The target is a bacteriocin immunity protein from Lactiplantibacillus.

Target sequence: MCNVKSEVQGIIQDLYQELAPTAANQEIRAALLKAHQQLKQAPQLDHALIKRLTNDVTYNIFTKQLRLTPTENLLVSELLSVSHRLSA

Starting nanobody sequence: EVQLVESGGGLVQAGGSLRLSCAASGFIPLLGWTGWYRQAPGKQRVVVASINSGGNTNYANSVKGRFTISRDNAKNTVYLQMNSLKPEDTAVYYCARQSYFGDSQTFSWGQGTQVTVSS

Folding the sequences together gives this model.
């Protein structure tokens, strides 16, 4: 409810920690870190930022055909779900 | 599991147009990306256009302004409108779909459809 920003921040932090620091994951990890810093500095949740992040992350996985662990897939699914809810 | 069937390929003169279709059937997850890849003889398969469940699109630089991806959710079909075709666009075009289910993802390919652009 009033913690949607906290929910998103948690997903971003967890996904960043789960993704190994490999060349394949570098663009995704960079996007997550950038979003984390931007959300920290904003008083309100920026819906457009979350939409862009979600699109960038999932697009990278799609185009690179990355094979994620079940935990990583769950976190991406949660990010997609939140982004969908915010894009009313 | 999702099944993907491409159609709409063929032979066309340079400057012409084609419209590719990718019909999805079976268990079709709501969220994810669908896209068109192409593979020219002796080359790697590369993405040229993509659309996600929210309607966002991405294009390779080589096709921007000439190709348009769209979808019809009622028909579970994704389209690629290809205009101003060049011989360099000659390739087998593959539809691909990636979707997420909780802790799982699926990735599916169609059979491919040949596009040949003559000069």
């Amino acid at each position: 409810m009033c913690n949607v920003k906290s929910e998103v921040q948690g997903i971003i932090q967890d996904l960043y920690q789960e993704l190994a620091p490999t060349a394949a994951n570098q663009e995704i990890r960079a996007a997550l870190l950038k979003a984390h810093q931007q959300l920290k500095q904003a008083p309100q949740l920026d819906h457009a930022l979350i939409k862009r992040l979600t699109n960038d992350v999932t697009y990278n996985i799609f185009t690179k055909q990355l094979r994620l662990t079940p935990t990583e897939n769950l976190l991406v699914s949660e990010l997609l779900s939140v982004s969908h809810r915010l894009s009313a | 599991e999702v099944q993907l069937v491409e159609s709409g390929g063929g032979l066309v003169q340079a400057g012409g147009s084609l419209r590719l279709s990718c019909a999805a059937s079976g268990f079709i997850p709501l969220l994810g990306w669908t896209g068109w890849y192409r593979q020219a003889p002796g080359k790697q398969r590369v993405v040229v256009a993509s659309i996600n469940s929210g309607g966002n699109t991405n294009y390779a630089n080589s096709v921007k302004g000439r190709f348009t991806i769209s979808r019809d959710n009622a028909k579970n079909t994704v389209y690629l409108q290809m205009n101003s075709l060049k011989p360099e666009d000659t390739a087998v075009y593959y539809c691909a779909r990636q979707s997420y289910f909780g802790d799982s993802q699926t990735f599916s390919w169609g059979q491919g459809t040949q596009v040949t652009v003559s000069s």

All structures and binding effects described here come from computation, not from measurement.

Problem. Which direction does predicted binding move with G35D in the starting nanobody?

Solution. Sharply downward. G35, in CDR1, lies just within reach of target F62, and with aspartate there the model finds no reliable binding pose. A charged side chain probably fits badly in the small space beside that aromatic ring. The starting design remains the current lead.

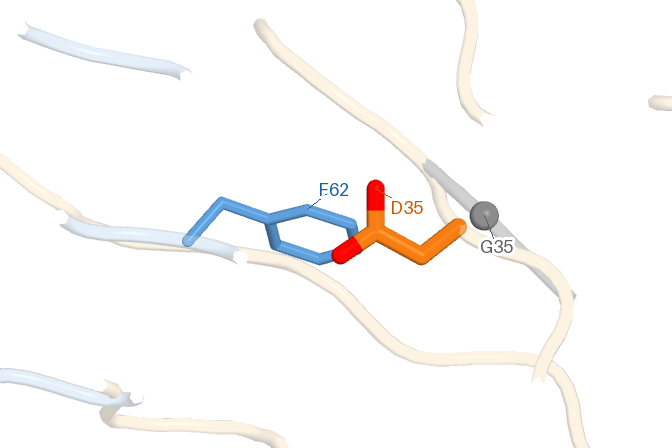
G35D overlaid on the earlier pose near target F62, with the old residue in gray, the new in orange and the target's in blue. In every panel, a dashed line is a polar contact in that particular model; some don't hold up in repeat predictions, and the text doesn't count them.

Problem. Is G35L/S50R predicted to favour binding or disfavour it?

Solution. It strongly disfavours it. In the current lead, G35 grazes target F62 and S50, in CDR2, rests against target Y59. The mutant cannot be placed with confidence. Both replacements add bulk beside aromatic rings, so crowding is plausible, though either could be responsible.

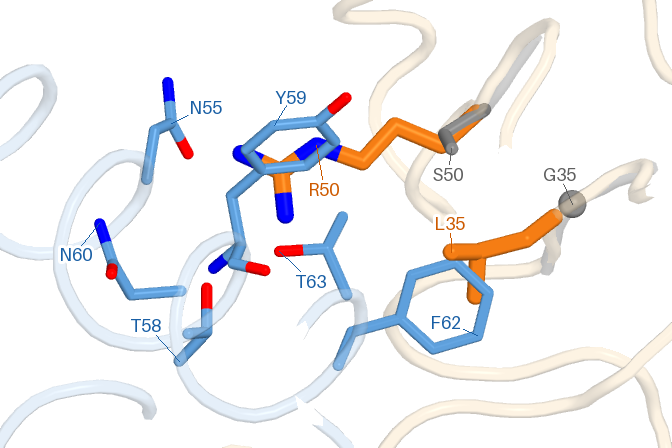
G35L/S50R overlaid on the earlier pose, with target residues including T58, Y59 and F62.

Problem. Does N58F help or hurt predicted binding?

Solution. It hurts. N58 of CDR2 lies against target Y59, and phenylalanine leaves the pose uncertain. Although aromatic rings can stack, this spot seems to suit the smaller, polar amide.

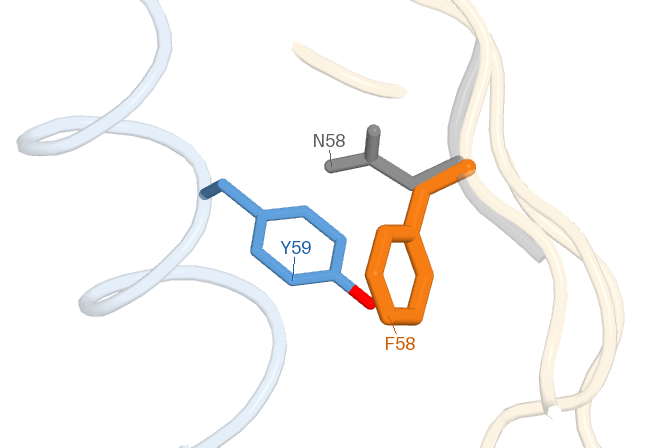
N58F beside target Y59.

Problem. Which way does modelled binding move with Q98V/Q105Y?

Solution. Far downward. In CDR3, Q98 sits against target I61 and F62, while Q105 skims target I61, N73 and the L66 to L68 loop. No convincing complex emerges for the mutant. Valine may be too short or tyrosine too bulky, but the pair cannot separate these explanations.

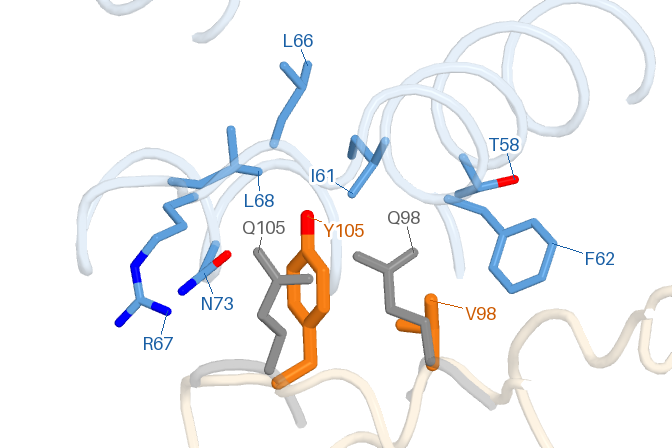
Q98V/Q105Y among target residues including I61, F62, L68 and N73.

Problem. Does G35A/D103Y favour or disfavour computed binding?

Solution. It disfavours it heavily. D103 of CDR3 leans on target P70 and hydrogen-bonds through its backbone to target N73, and G35 borders target F62. The mutant has no dependable pose. Even a methyl group may crowd position 35, or tyrosine may disturb CDR3.

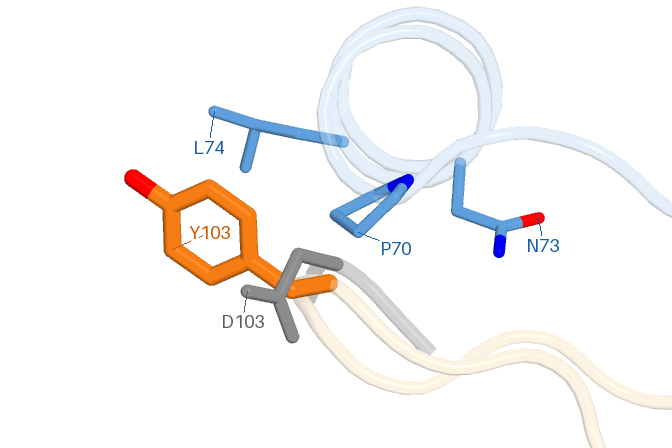
The D103Y replacement with target P70, N73 and L74.

Problem. Is Q98I/S104T expected to help or hurt?

Solution. It helps, and this mutant becomes the current lead. Q98 meets target I61 and F62, whereas I98 retains only F62. Binder position 104 brushes target N73 both before and after. A hydrophobic side chain may suit the F62 ring better than an amide does, but neither replacement is tested alone.

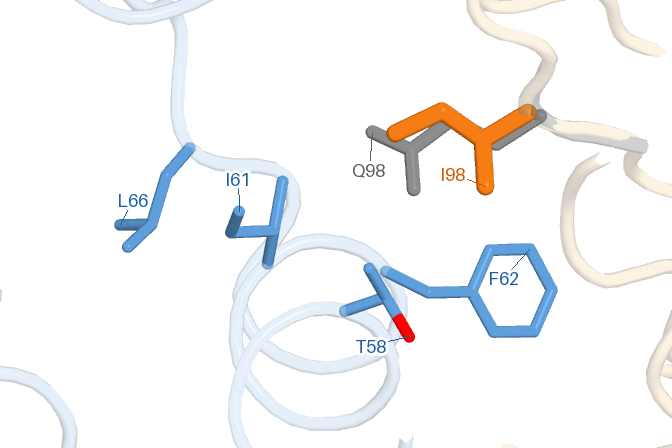
The Q98I replacement with target T58, I61, F62 and L66.

Problem. In which direction does I98W move predicted binding?

Solution. Downward, so I98 stays. Tryptophan reaches target T58 and I61 as well as F62. Binder Y100 and Q105 gain contact with target N73, and Q105 hydrogen-bonds to the backbone of target L68. However, binder S50 loses target Y59, and the G102 backbone loses its hydrogen bond to target S77. The large ring appears to shift the interface at a net cost.

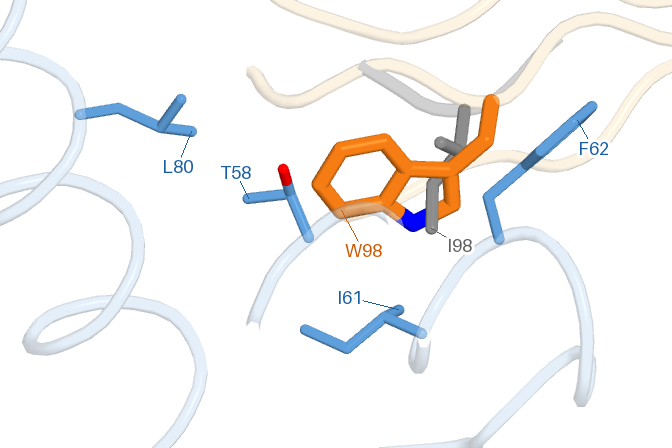
I98W with target T58, I61, F62 and L80.

Problem. Does N52T/Y100F favour modelled binding or disfavour it?

Solution. It greatly disfavours it. In the current lead, N52 of CDR2 hydrogen-bonds to target N55, and Y100 of CDR3 lies on target V76 and L80. The mutant's placement is unreliable. Threonine may fall short of the asparagine's partner, but this pair alone cannot assign the loss.

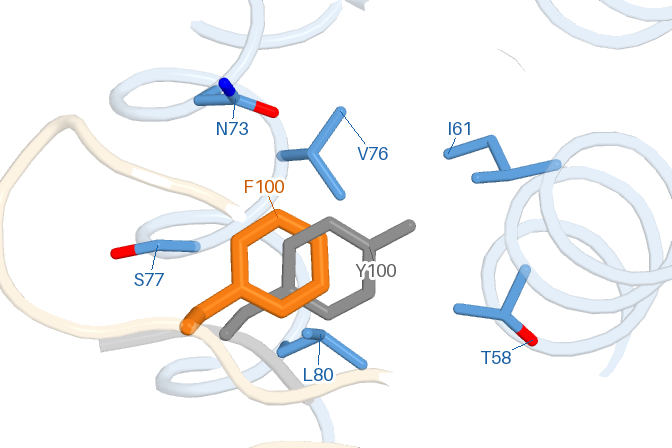
The Y100F replacement with target residues including I61, V76 and L80.

Problem. Does T34F help or hurt in the prediction?

Solution. It hurts badly. T34 of CDR1 has only glancing contact with target F62, and the mutant yields no trustworthy pose. This position usually points into a nanobody's core, so a large ring may distort the scaffold beneath the binding surface.

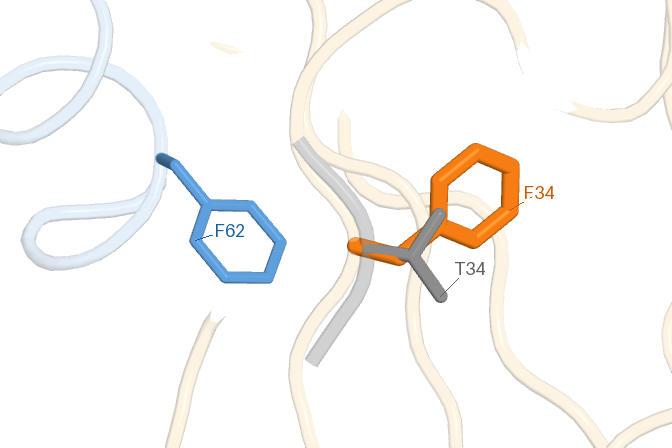
T34F overlaid on the earlier pose near target F62.

Problem. Which direction does computed binding take with Y100F alone?

Solution. Steeply upward, making this the current lead. F100 keeps target V76 and L80 and adds T58 and I61. Binder I98 also reaches target I61, and the G102 backbone gains hydrogen bonds to target N73 and the backbone of L74. Removing the hydroxyl probably lets the ring settle into a largely hydrophobic patch. This result also points to N52T as the damaging part of N52T/Y100F.

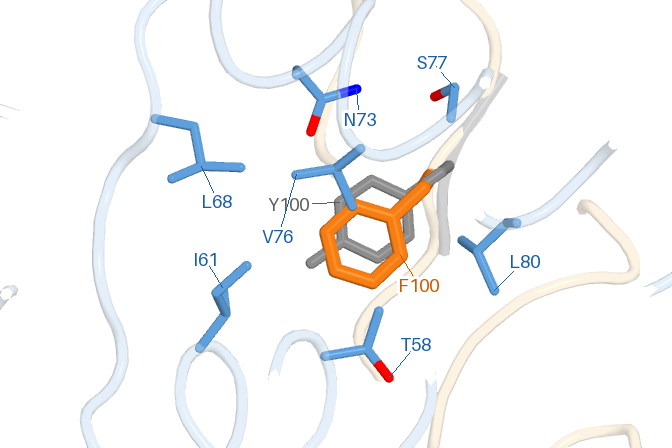
Y100F among target residues including T58, I61, V76 and L80.

Problem. Is S50N expected to favour binding or disfavour it?

Solution. It disfavours it severely. Binder S50 fits against target Y59, and with asparagine the model cannot settle on a complex. Both side chains are polar, which suggests that size or shape is the difficulty.

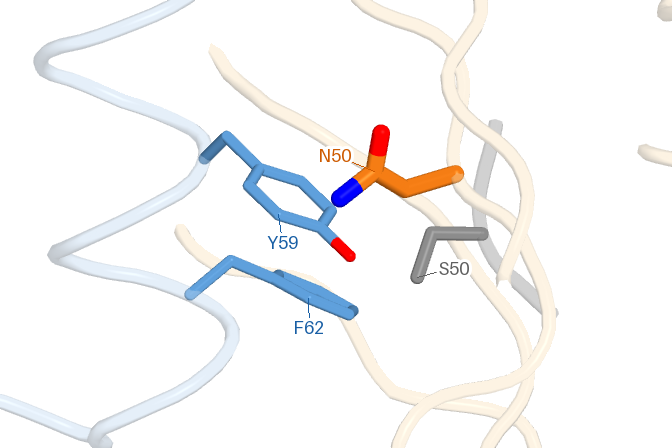
S50N with target Y59 and F62.

Problem. Does W33I help or hurt modelled binding?

Solution. It helps, and it joins the current lead. W33 of CDR1 covers target N55, T58, Y59 and F62 and hydrogen-bonds to T58; isoleucine keeps only the packing against T58 and F62. Binder N52 and N56 lose their hydrogen bonds to target N55, and F100 leaves target T58. In exchange, binder L30 reaches target H84, and L31 reaches target S77 and S81. The smaller side chain may let CDR1 sit closer to that helix.

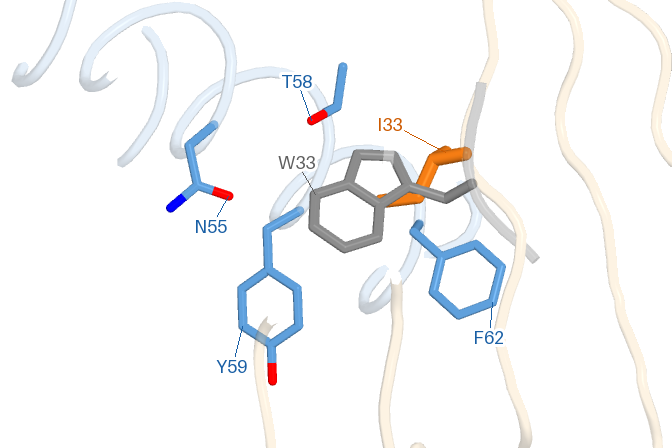
W33I with target N55, T58, Y59 and F62.

Problem. Which way does predicted binding go with N56T?

Solution. Nowhere; it stays about flat, and N56 is retained. This CDR2 residue touches target K51 and N55, while threonine touches only N55. The contact with K51 apparently contributes little.

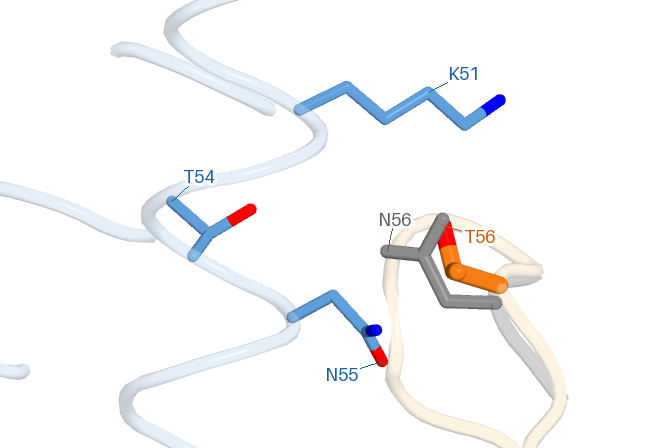
N56T with target K51, T54 and N55.

Problem. Does T104H favour or disfavour predicted binding?

Solution. Neither, it seems, so the current lead keeps T104. Threonine and histidine both hydrogen-bond to target N73 through the binder's backbone, which probably explains why the exchange matters so little.

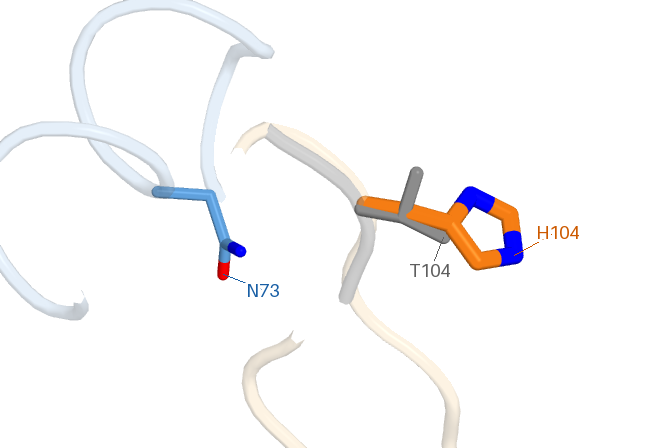
T104H beside target N73.

Problem. Is G35W/N56Q predicted to help or hurt?

Solution. It hurts greatly. Binder G35 sits at the edge of target F62, and N56 meets target K51 and N55; the mutant has no credible pose. Tryptophan is the likelier cause, since every mutant altering G35 fares poorly and position 56 tolerates threonine, but glutamine is not tested separately.

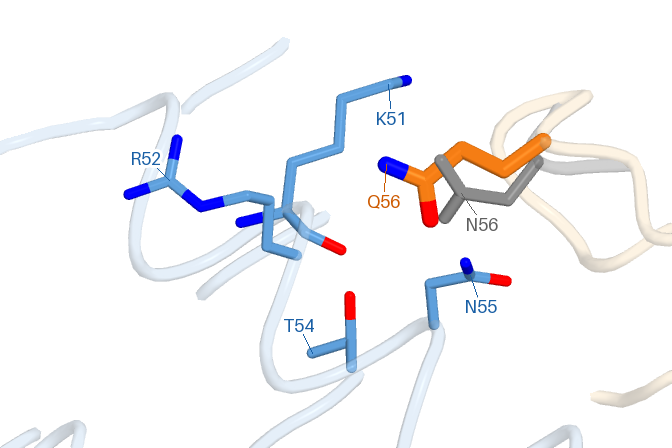
The N56Q replacement overlaid on the earlier pose, with target K51, R52, T54 and N55.

Problem. Where does computed binding move with F101S?

Solution. Essentially nowhere, and the replacement is not kept. Either side chain at this CDR3 position only skirts target N73 and S77. Unlike its neighbour F100, the ring of F101 seems to do little at the interface.

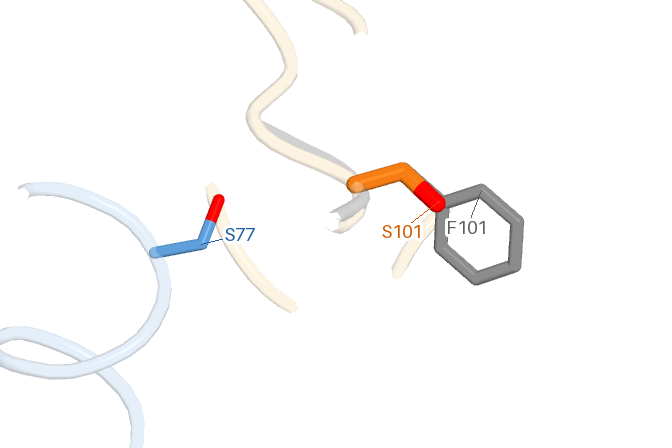
F101S beside target S77.

Problem. Does F107Y favour binding in the model, or disfavour it?

Solution. Apparently neither, and F107 stays in CDR3. Both rings lie against target Q65 and R67. Tyrosine adds hydrogen bonds to the backbone of target Q65 and L66, while framework residue W109 loses contact with target Q65. The gain and the loss may cancel.

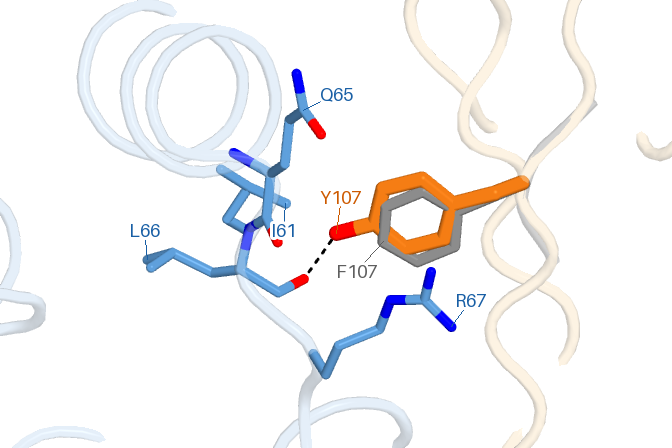
F107Y with target I61, Q65, L66 and R67.

Problem. Does Y59I, in the binder's CDR2, help or hurt predicted binding?

Solution. Neither, so the current lead is unchanged. The binder's Y59 only grazes the target's Y59, and isoleucine makes no lasting contact. The backbone hydrogen bond from binder G54 to target K51 also disappears, suggesting that this edge of the interface is forgiving.

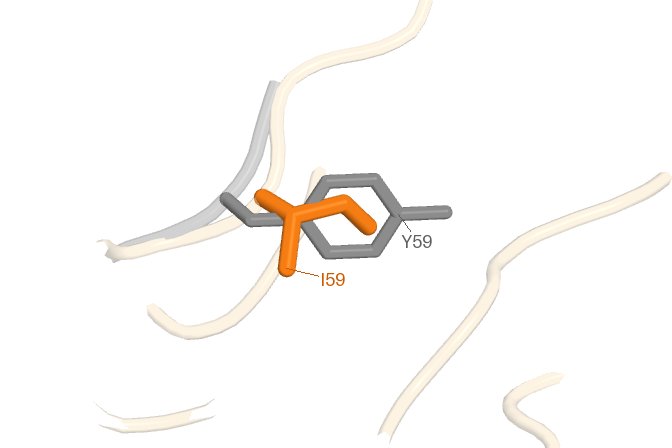
Y59I in the binder, with no target residue close enough to draw.

The best design overall carries W33I/Q98I/Y100F/S104T. It is predicted to bind far better than the starting nanobody, and its interface is modelled with confidence.

Final sequence: EVQLVESGGGLVQAGGSLRLSCAASGFIPLLGITGWYRQAPGKQRVVVASINSGGNTNYANSVKGRFTISRDNAKNTVYLQMNSLKPEDTAVYYCARISFFGDTQTFSWGQGTQVTVSS

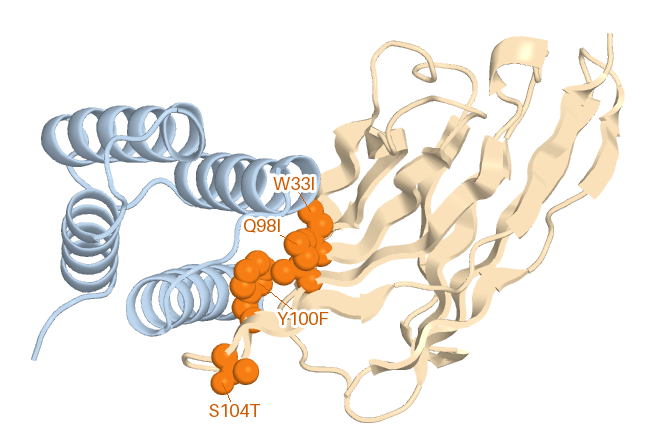
The final complex, with the target in pale blue, the binder in pale orange and side chains that differ from the start as orange spheres.

The predictions favour a binder that surrounds target F62 with closely fitting, mostly hydrophobic side chains, here I33, Y37, V47, A96 and I98, with Y37 also hydrogen-bonding to the F62 backbone. Isoleucine fares better than tryptophan at both 33 and 98, even though tryptophan touches more of the target. At binder position 100, phenylalanine is strongly preferred to tyrosine against target I61, V76 and L80. Binder L30 and L31 extend the contact along the same helix as far as target H84.

Around this centre, the predictions favour keeping the binder's small S50 against target Y59, its N58 beside target N55 and Y59, and probably its N52, which hydrogen-bonds to target T58 in the final design. The CDR3 backbone at G102 and T104 supplies hydrogen bonds around target N73, and binder Q105 bonds to the backbone of target L66 and L68.

The changes to avoid, by these predictions, are charge and probably any added bulk at binder position 35, a large ring at 34 or 58, and a longer side chain at 50. The single replacements tried at binder positions 56, 59, 101, 104 and 107 leave predicted binding about level, so these look like the places with most freedom.